# Shaping a minibinder to a Haloferacaceae cupin

The target, a cupin domain-containing protein from Haloferacaceae: MFGETAREGRTQGRTVMPEISSLGELESEPHAEVFETPRPRTVRLALDADERVPPHTHPGQDIVLHLVEGRVELTLDDETFELRPGELARFGGDCEISPRAVEPSTAVVVFAPADDD

The starting binder, 65 residues long: QPKSYYSGNFSIRELESFIRYKRQSLLDYKRDKGGNYSENDPTIQDYLRQIAFRIEELEKAKKQQ

Here is the predicted structure of the unmutated complex.
Amino acid sequence: MFGETAREGRTQGRTVMPEISSLGELESEPHAEVFETPRPRTVRLALDADERVPPHTHPGQDIVLHLVEGRVELTLDDETFELRPGELARFGGDCEISPRAVEPSTAVVVFAPADDD
Amino acid sequence: QPKSYYSGNFSIRELESFIRYKRQSLLDYKRDKGGNYSENDPTIQDYLRQIAFRIEELEKAKKQQ
Repeated sequence: MFGETAREGRTQGRTVMPEISSLGELESEPHAEVFETPRPRTVRLALDADERVPPHTHPGQDIVLHLVEGRVELTLDDETFELRPGELARFGGDCEISPRAVEPSTAVVVFAPADDD
Repeated sequence: QPKSYYSGNFSIRELESFIRYKRQSLLDYKRDKGGNYSENDPTIQDYLRQIAFRIEELEKAKKQQ
């Protein structure tokens, strides 16, 4: 018997419900937590021109920073790296970290627990 | 000296946001441990020192308003 059963009904019984967030709708600045769910921790960084985040570390974390818009000078310890839109940087939280916006910039920062033996 | 304790001319907006951001980092670390930590944990102490340093800067900045 075609059509009246199984195929549709059974696949309809389970729905994947992601958290979806729009970077432009986040109110807190420069930092906003992107999701309510704590892991993976995801932060939107919105910096005005010449604005910078104080030098800091994130002990126990590995970090990915994705520049979405603008231009950022990312200082890690004693070295500075320029990021352009679409570029990602991956680094350890044991670095001293200080991003600075050359122009108005939006970045997404994702955290993962560093390996713990 | 680690640059994490370097004073700067950060605005009140930058300092308040940074402190919230670092407090959340500390909470996330504690959550990942599932309550299995002591306050003597070197990672917790490092987060606390970073937060305290910027709270002091924030208080100074507010007094100058």

The binder lays two helices and an N-terminal loop against the target loop running from Arg52 to Pro59. Its first helix also reaches the target's acidic Glu29 and Glu51, a ring-rich patch around His31 and His58, and the basic Arg39 and Arg41. All structures and binding changes here are computed from modelled interfaces, not measured.

Each mutant is compared with the baseline, the best design up to that point.

## F18A/D46E

Binder Phe18 rests against target Val53, Pro54 and His56, and binder Asp46 against target Pro59. The pair is predicted to strengthen binding and becomes the baseline. Ala18 touches only Pro54, Glu46 keeps Pro59, and binder Glu14 leaves the like-charged target Glu51 for a salt bridge with Arg52. That better charge pairing may outweigh the lost ring.

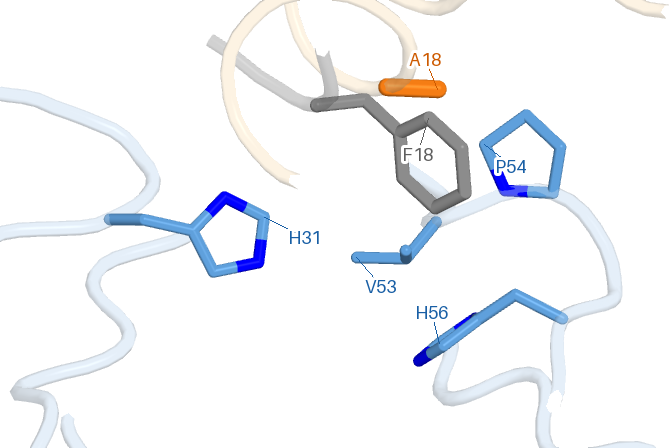
F18A near target Val53, Pro54 and His56, with the old side chain gray, the new one orange and target residues blue. The close-ups each come from a single predicted structure, whose polar contacts are dashed; the text follows the consensus of the predictions, so the two can differ.

## Y5S/F10L

Binder Tyr5 hydrogen-bonds to target Thr57, while binder Phe10 covers target Arg52, Pro54 and Pro55. The mutations are predicted to destabilize the complex severely, leaving no reliable binding mode. Aromatic rings stack well on proline, so losing them may unseat the binder's loop.

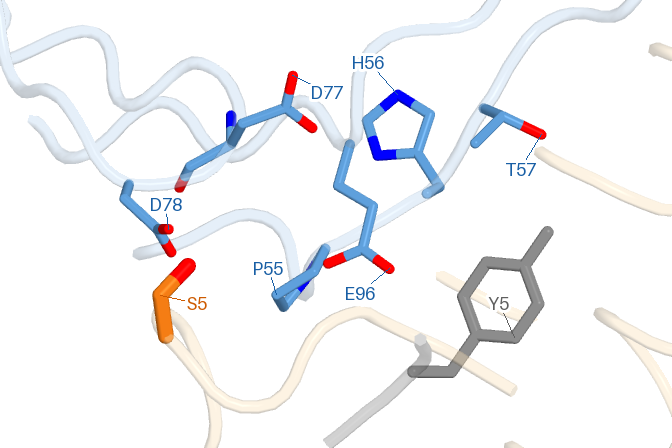
Y5S, laid onto the earlier pose, near target Pro55, Thr57 and Asp77.

## K22Y/Y47V

Binder Lys22 touches target His56 and hydrogen-bonds to His58 and the Thr57 backbone; binder Tyr47 leans on target Pro59. This mutant is predicted to weaken binding sharply and cannot be placed with confidence. A rigid ring may crowd position 22, or valine may fall short of the proline.

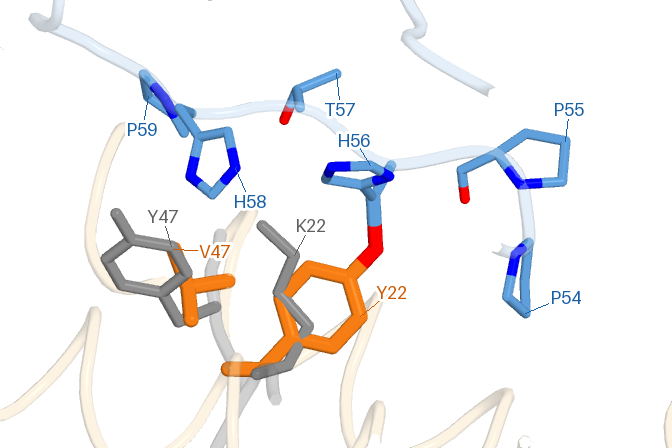
K22Y/Y47V beside target residues Pro54 to Pro59.

## S4Y/Y47Q

Binder Ser4 makes a backbone hydrogen bond to target Glu96, and binder Tyr47 contacts target Pro59. Together the changes are predicted to weaken binding. Tyr4 lies against Thr57 and Glu96 without the backbone bond, while Gln47 keeps Pro59 and bonds to Thr57. The new contacts apparently do not repay the lost bond and ring.

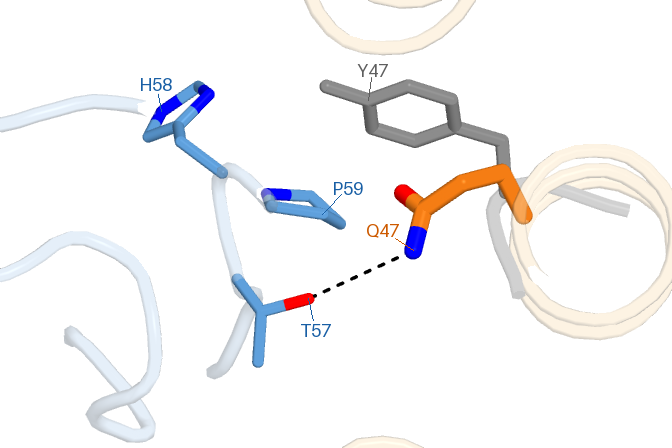
Y47Q beside target Thr57, His58 and Pro59.

## K3R

Binder Lys3 hydrogen-bonds to the backbone of target Asp94. Arginine is predicted to leave binding essentially unchanged and is not kept. It finds no lasting partner, suggesting that the lysine's bond contributes little.

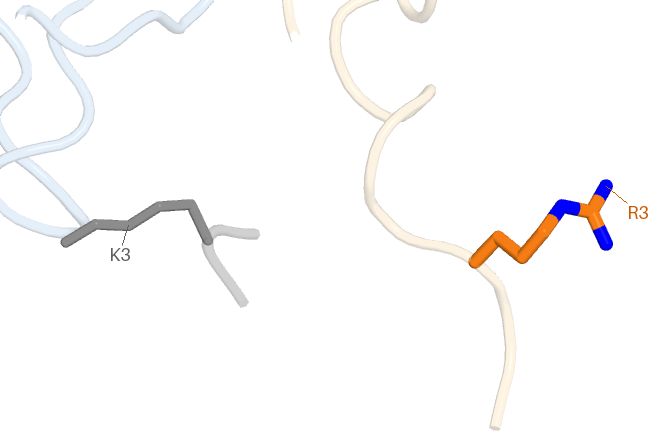
K3R, with the old binder laid onto the new pose and no target residue near enough to draw.

## K22Y/R54L

Binder Lys22 meets target His56, Thr57 and His58; binder Arg54 touches target Pro54 and bonds to the Pro55 backbone. The result is predicted to destabilize the complex greatly, and its placement is uncertain. Leucine cannot supply that bond, and Tyr22 again falls under suspicion, though it is never tested alone.

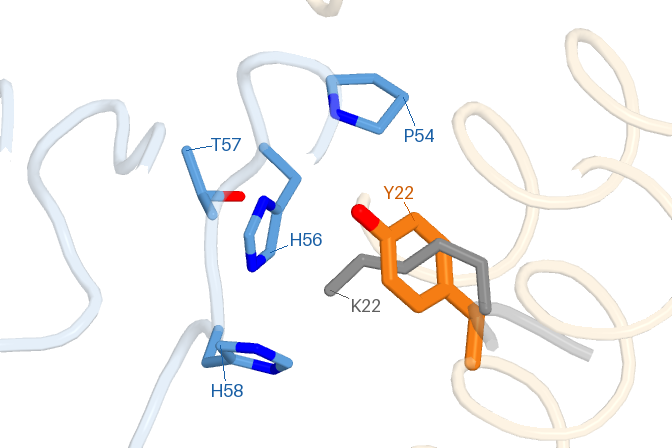
K22Y near target Pro54, His56, Thr57 and His58.

## N9E/E14D/Q24W/S25L

Binder Asn9 and Glu14 both engage target Arg52, binder Gln24 touches target Glu33, and binder Ser25 hydrogen-bonds to target Arg41. The set is predicted to weaken binding. Glu9 only grazes Arg52, and the shorter Asp14 loses the salt bridge and sits near the like-charged Glu51. Trp24 keeps Glu33, but Leu25 cannot hydrogen-bond to Arg41. Binder Tyr21 also loses contacts, so several losses probably add up.

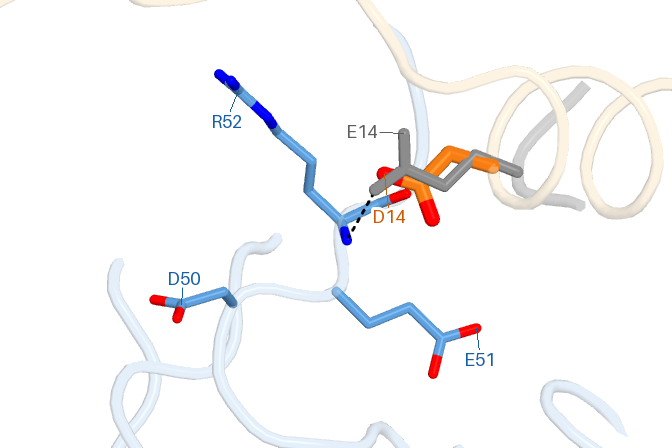
E14D beside target Asp50, Glu51 and Arg52.

## R54Y

Binder Arg54 lies against target Pro54 and bonds to the backbone of Pro55. Tyrosine alone is predicted to weaken binding drastically. No trustworthy pose emerges, so contacts cannot explain the loss on this baseline.

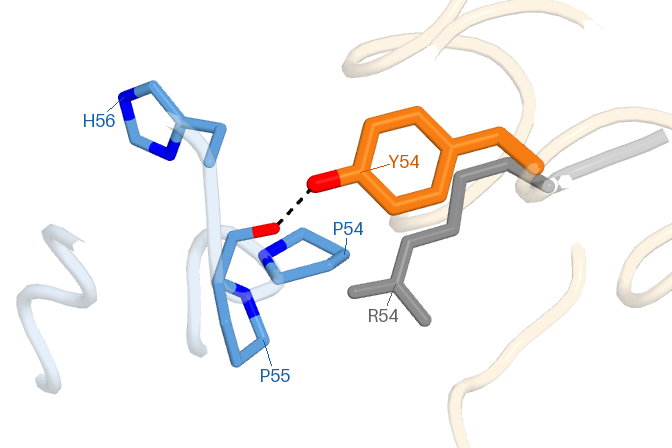
R54Y near target Pro54, Pro55 and His56.

## S17G/Q24L

Binder Ser17 touches target Pro30, and binder Gln24 touches target Glu33. These mutations are predicted to stabilize the complex and are carried forward. Both new residues merely brush the target, while binder Asp28 moves away from the like-charged Glu33 and switches its salt bridge from target Arg41 to Arg39. Relief of repulsion may account for the gain.

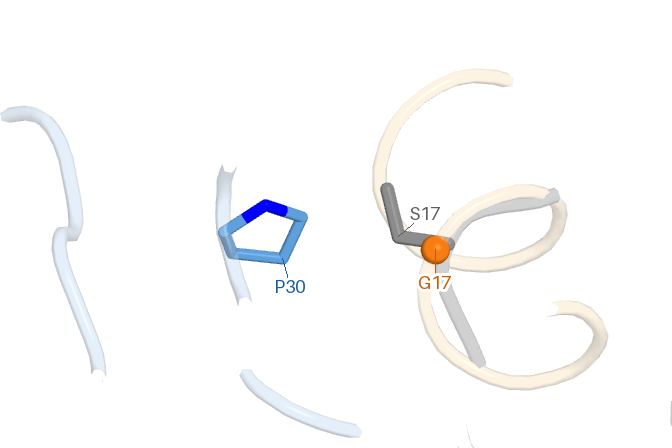
S17G beside target Pro30.

## S4V/E14K/Y21R/S25I

Binder Ser4 bonds to target Glu96, Glu14 to target Arg52, and Ser25 to target Arg41. Binder Tyr21 nestles among target His31, Val43, His56 and His58. The combination is predicted to destabilize the complex profoundly, with no dependable pose. Plausible causes include a lysine facing Arg52 and a charge forced into the tyrosine's niche.

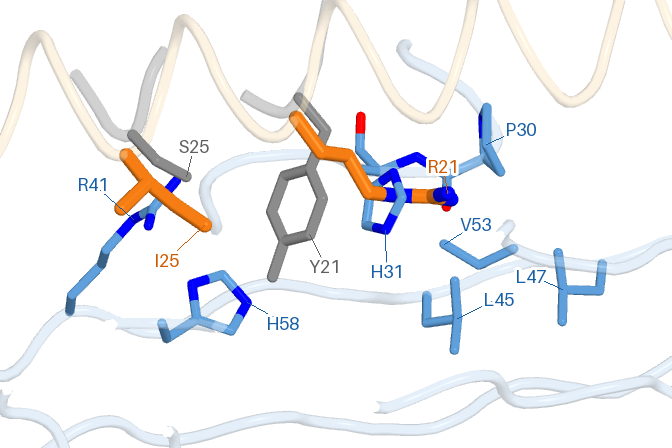
Y21R/S25I, laid onto the earlier pose, near target His31, Arg41 and His58.

## G17S/A18Y/D28Q/E46D

Binder Gly17 skims target Pro30 and His31, Ala18 touches target Pro54, Asp28 pairs with target Arg39, and Glu46 meets target Pro59. Changing all four is predicted to weaken binding. Ser17 bonds to His31, Tyr18 adds His56, and Gln28 reaches target Arg41 and Gln61. However, the Arg39 salt bridge disappears and Asp46 hardly reaches Pro59, losses that may outweigh the additions.

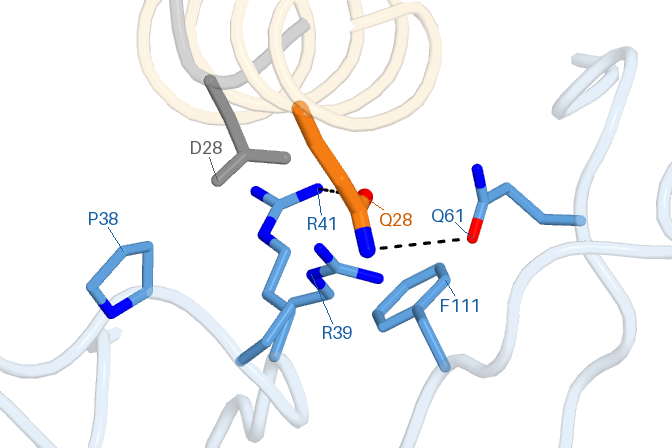
D28Q among target Pro38, Arg39, Arg41 and Gln61.

## E46Y

Binder Glu46 rests on target Pro59. Tyrosine here is predicted to strengthen binding, giving a new baseline. It spans target Thr57 and Pro59 and hydrogen-bonds to both the side chain and backbone of Thr57. A ring with a polar tip seems well suited to this proline and threonine surface.

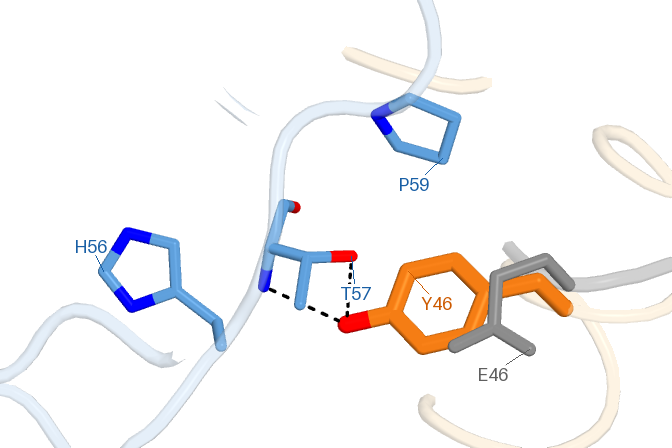
E46Y beside target His56, Thr57 and Pro59.

## Y6K/R54Y

Binder Tyr6 has no lasting target partner, and binder Arg54 bonds to the backbone of target Pro55. The double mutant is predicted to destabilize the complex. Lys6 remains free, while Tyr54 keeps the bond and adds Pro54. Binder Lys3 slips off target Pro55 and Glu96, but the contacts offer no clear explanation.

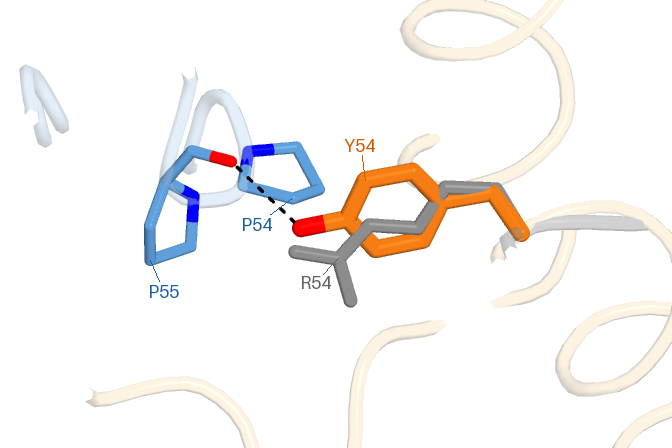
R54Y next to target Pro54 and Pro55.

## K3R/K22L/Y46E/R54Y

In this baseline, binder Lys3 contacts target Pro55, Asp77, Asp78 and Glu96, and Lys22 meets target His56 and Thr57. Binder Tyr46 spans target Thr57 and Pro59, and Arg54 bonds to target Pro55. The four mutations are predicted to strengthen binding, and all are retained.

Arg3 and Leu22 make only glancing contact, Glu46 keeps just Pro59, and Tyr54 touches Pro54 while preserving the Pro55 bond. Binder Glu14, Tyr21 and Asp28 gain contact with target Pro54, His56 and Arg41, respectively. The first helix may sit better, although the contacts do not fully explain the gain. The effect of Tyr54 evidently depends on the surrounding sequence.

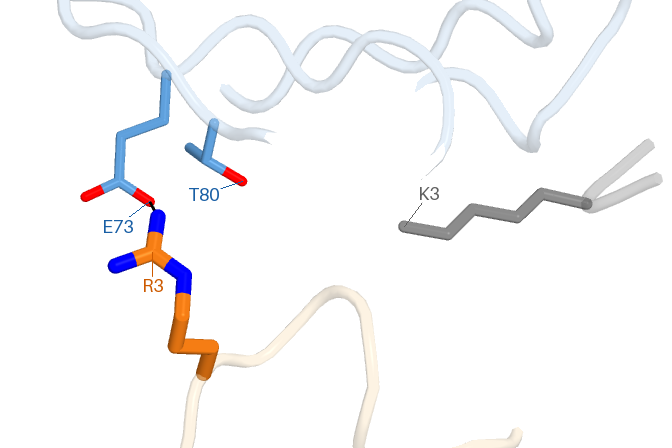
K3R near target Glu73 and Thr80, with the old binder laid onto the new pose.

## T43V

Binder Thr43 touches target Pro59. Valine is predicted to make little difference to binding, so the baseline stands. The similarly shaped side chain keeps the contact, implying that the hydroxyl is dispensable.

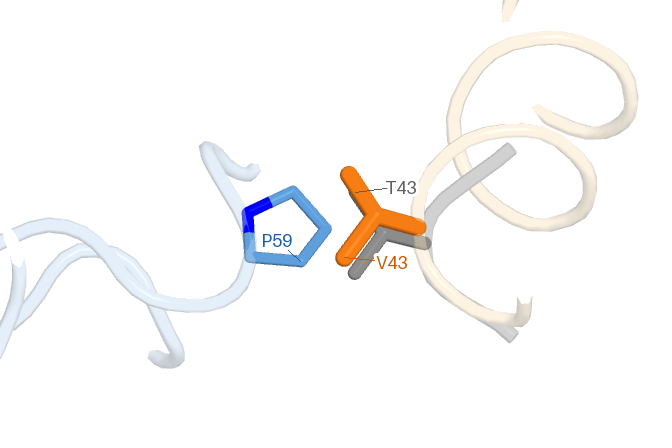
T43V beside target Pro59.

## G8Y/F10E/D28W/Y47V

Binder Gly8 grazes target Arg52, and Phe10 covers target Arg52, Pro54 and Pro55. Binder Asp28 pairs with target Arg39, and Tyr47 engages target His58 and Pro59. This mutant is predicted to weaken binding substantially. Tyr8 reaches Arg52 and Pro55, and Glu10 forms a salt bridge with Arg52, but binder Asn9 and Glu14 lose their backbone bond and salt bridge to it. Trp28 trades its charge pair for contacts with target Pro38 and Gln61, and Val47 scarcely reaches Pro59. The new interactions seem to displace more valuable ones.

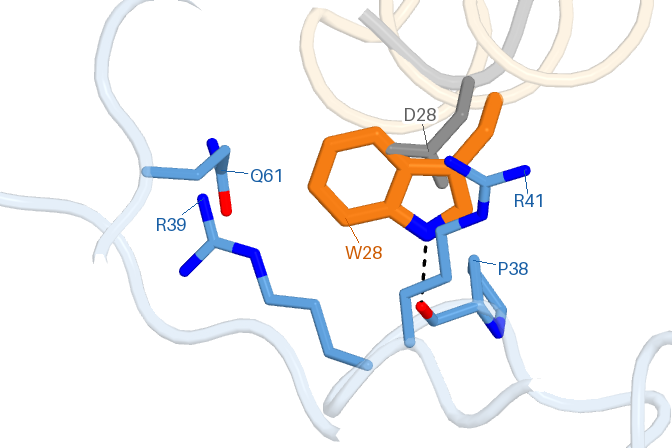
D28W among target Pro38, Arg39, Arg41 and Gln61.

## R13H/E14Y

Binder Arg13 forms salt bridges with target Glu29 and Glu51, and binder Glu14 with target Arg52. Replacing both is predicted to destabilize the complex. His13 bonds to the Glu29 backbone, and Tyr14 turns toward target Pro30, Leu47, Asp48 and Glu51. These contacts appear to be a poor exchange for complementary charges.

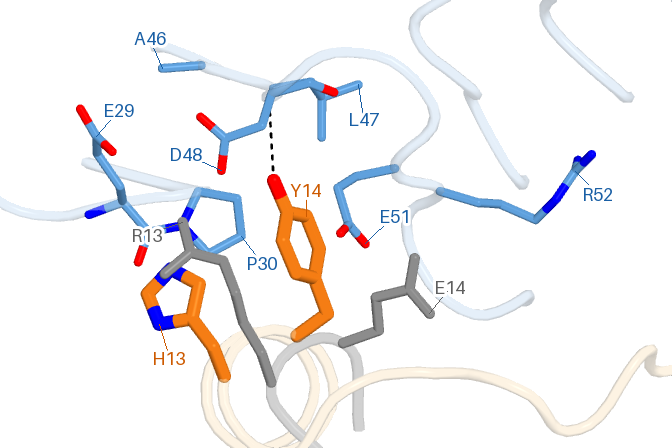
R13H/E14Y near target Glu29, Pro30, Glu51 and Arg52.

## N9T/R13E/Y21A/S25A

Binder Asn9 bonds through its backbone to target Arg52, and Arg13 pairs with target Glu29 and Glu51. Binder Tyr21 fills the histidine-lined niche, and Ser25 bonds to target Arg41. The mutations are predicted to weaken binding greatly, and the binder shifts. Thr9 keeps the backbone bond, but Glu13 has no partner, Ala21 retains only target His31, and Ala25 loses its hydrogen bond. Charge reversal and an emptied niche are both likely contributors.

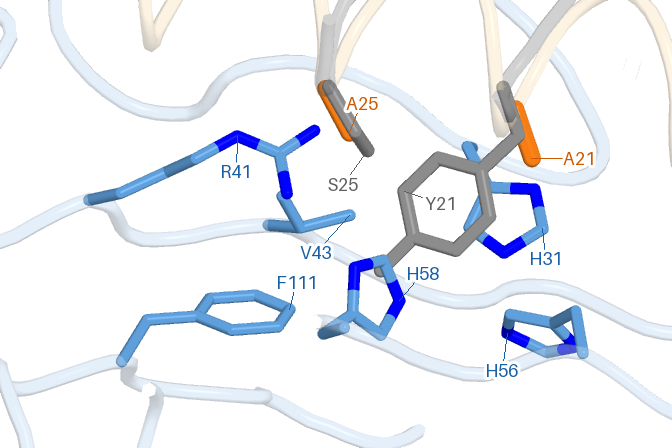
Y21A/S25A near target His31, Arg41, Val43, His56 and His58.

## The final design

The best design carries K3R/S17G/F18A/K22L/Q24L/D46E/R54Y. It has a confidently modelled interface and is predicted to bind far more strongly than the starting binder.

Its sequence: QPRSYYSGNFSIRELEGAIRYLRLSLLDYKRDKGGNYSENDPTIQEYLRQIAFYIEELEKAKKQQ

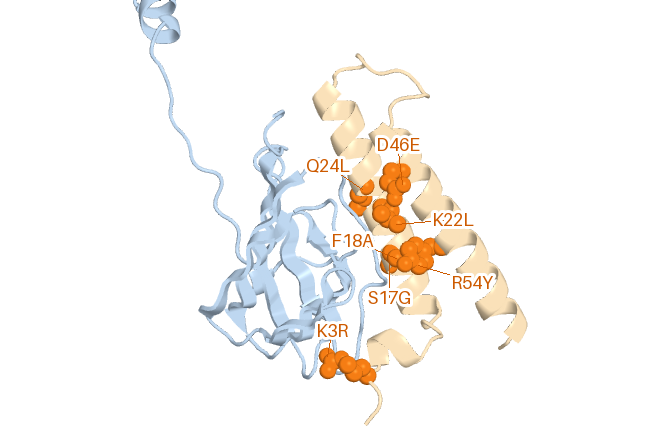
The final complex, with the target pale blue, the binder pale orange and side chains that differ from the start as orange spheres.

## What this target wants

The predictions favor aromatic binder residues along the target's proline-rich loop: Phe10 over Pro54 and Pro55, Tyr21 among the histidines and Val43, and Tyr47 on His58 and Pro59. They also favor matched charges, with binder Arg13 facing target Glu29 and Glu51, Glu14 reaching target Arg52, and Asp28 and Asp32 facing target Arg39. Binder Ser25 adds a small hydrogen-bonding partner for target Arg41. Most of these preferences are inferred from combined mutations.

Small residues suit binder positions 17 and 18, and position 43 accepts threonine or valine. Tyrosine helps at 46 in isolation, though the best combination uses glutamate, and tyrosine at 54 succeeds only in that combination. The predictions argue against stripping the anchoring rings, reversing or neutralizing the paired charges, placing tyrosine at 22, or adding bulk simply to gain contacts.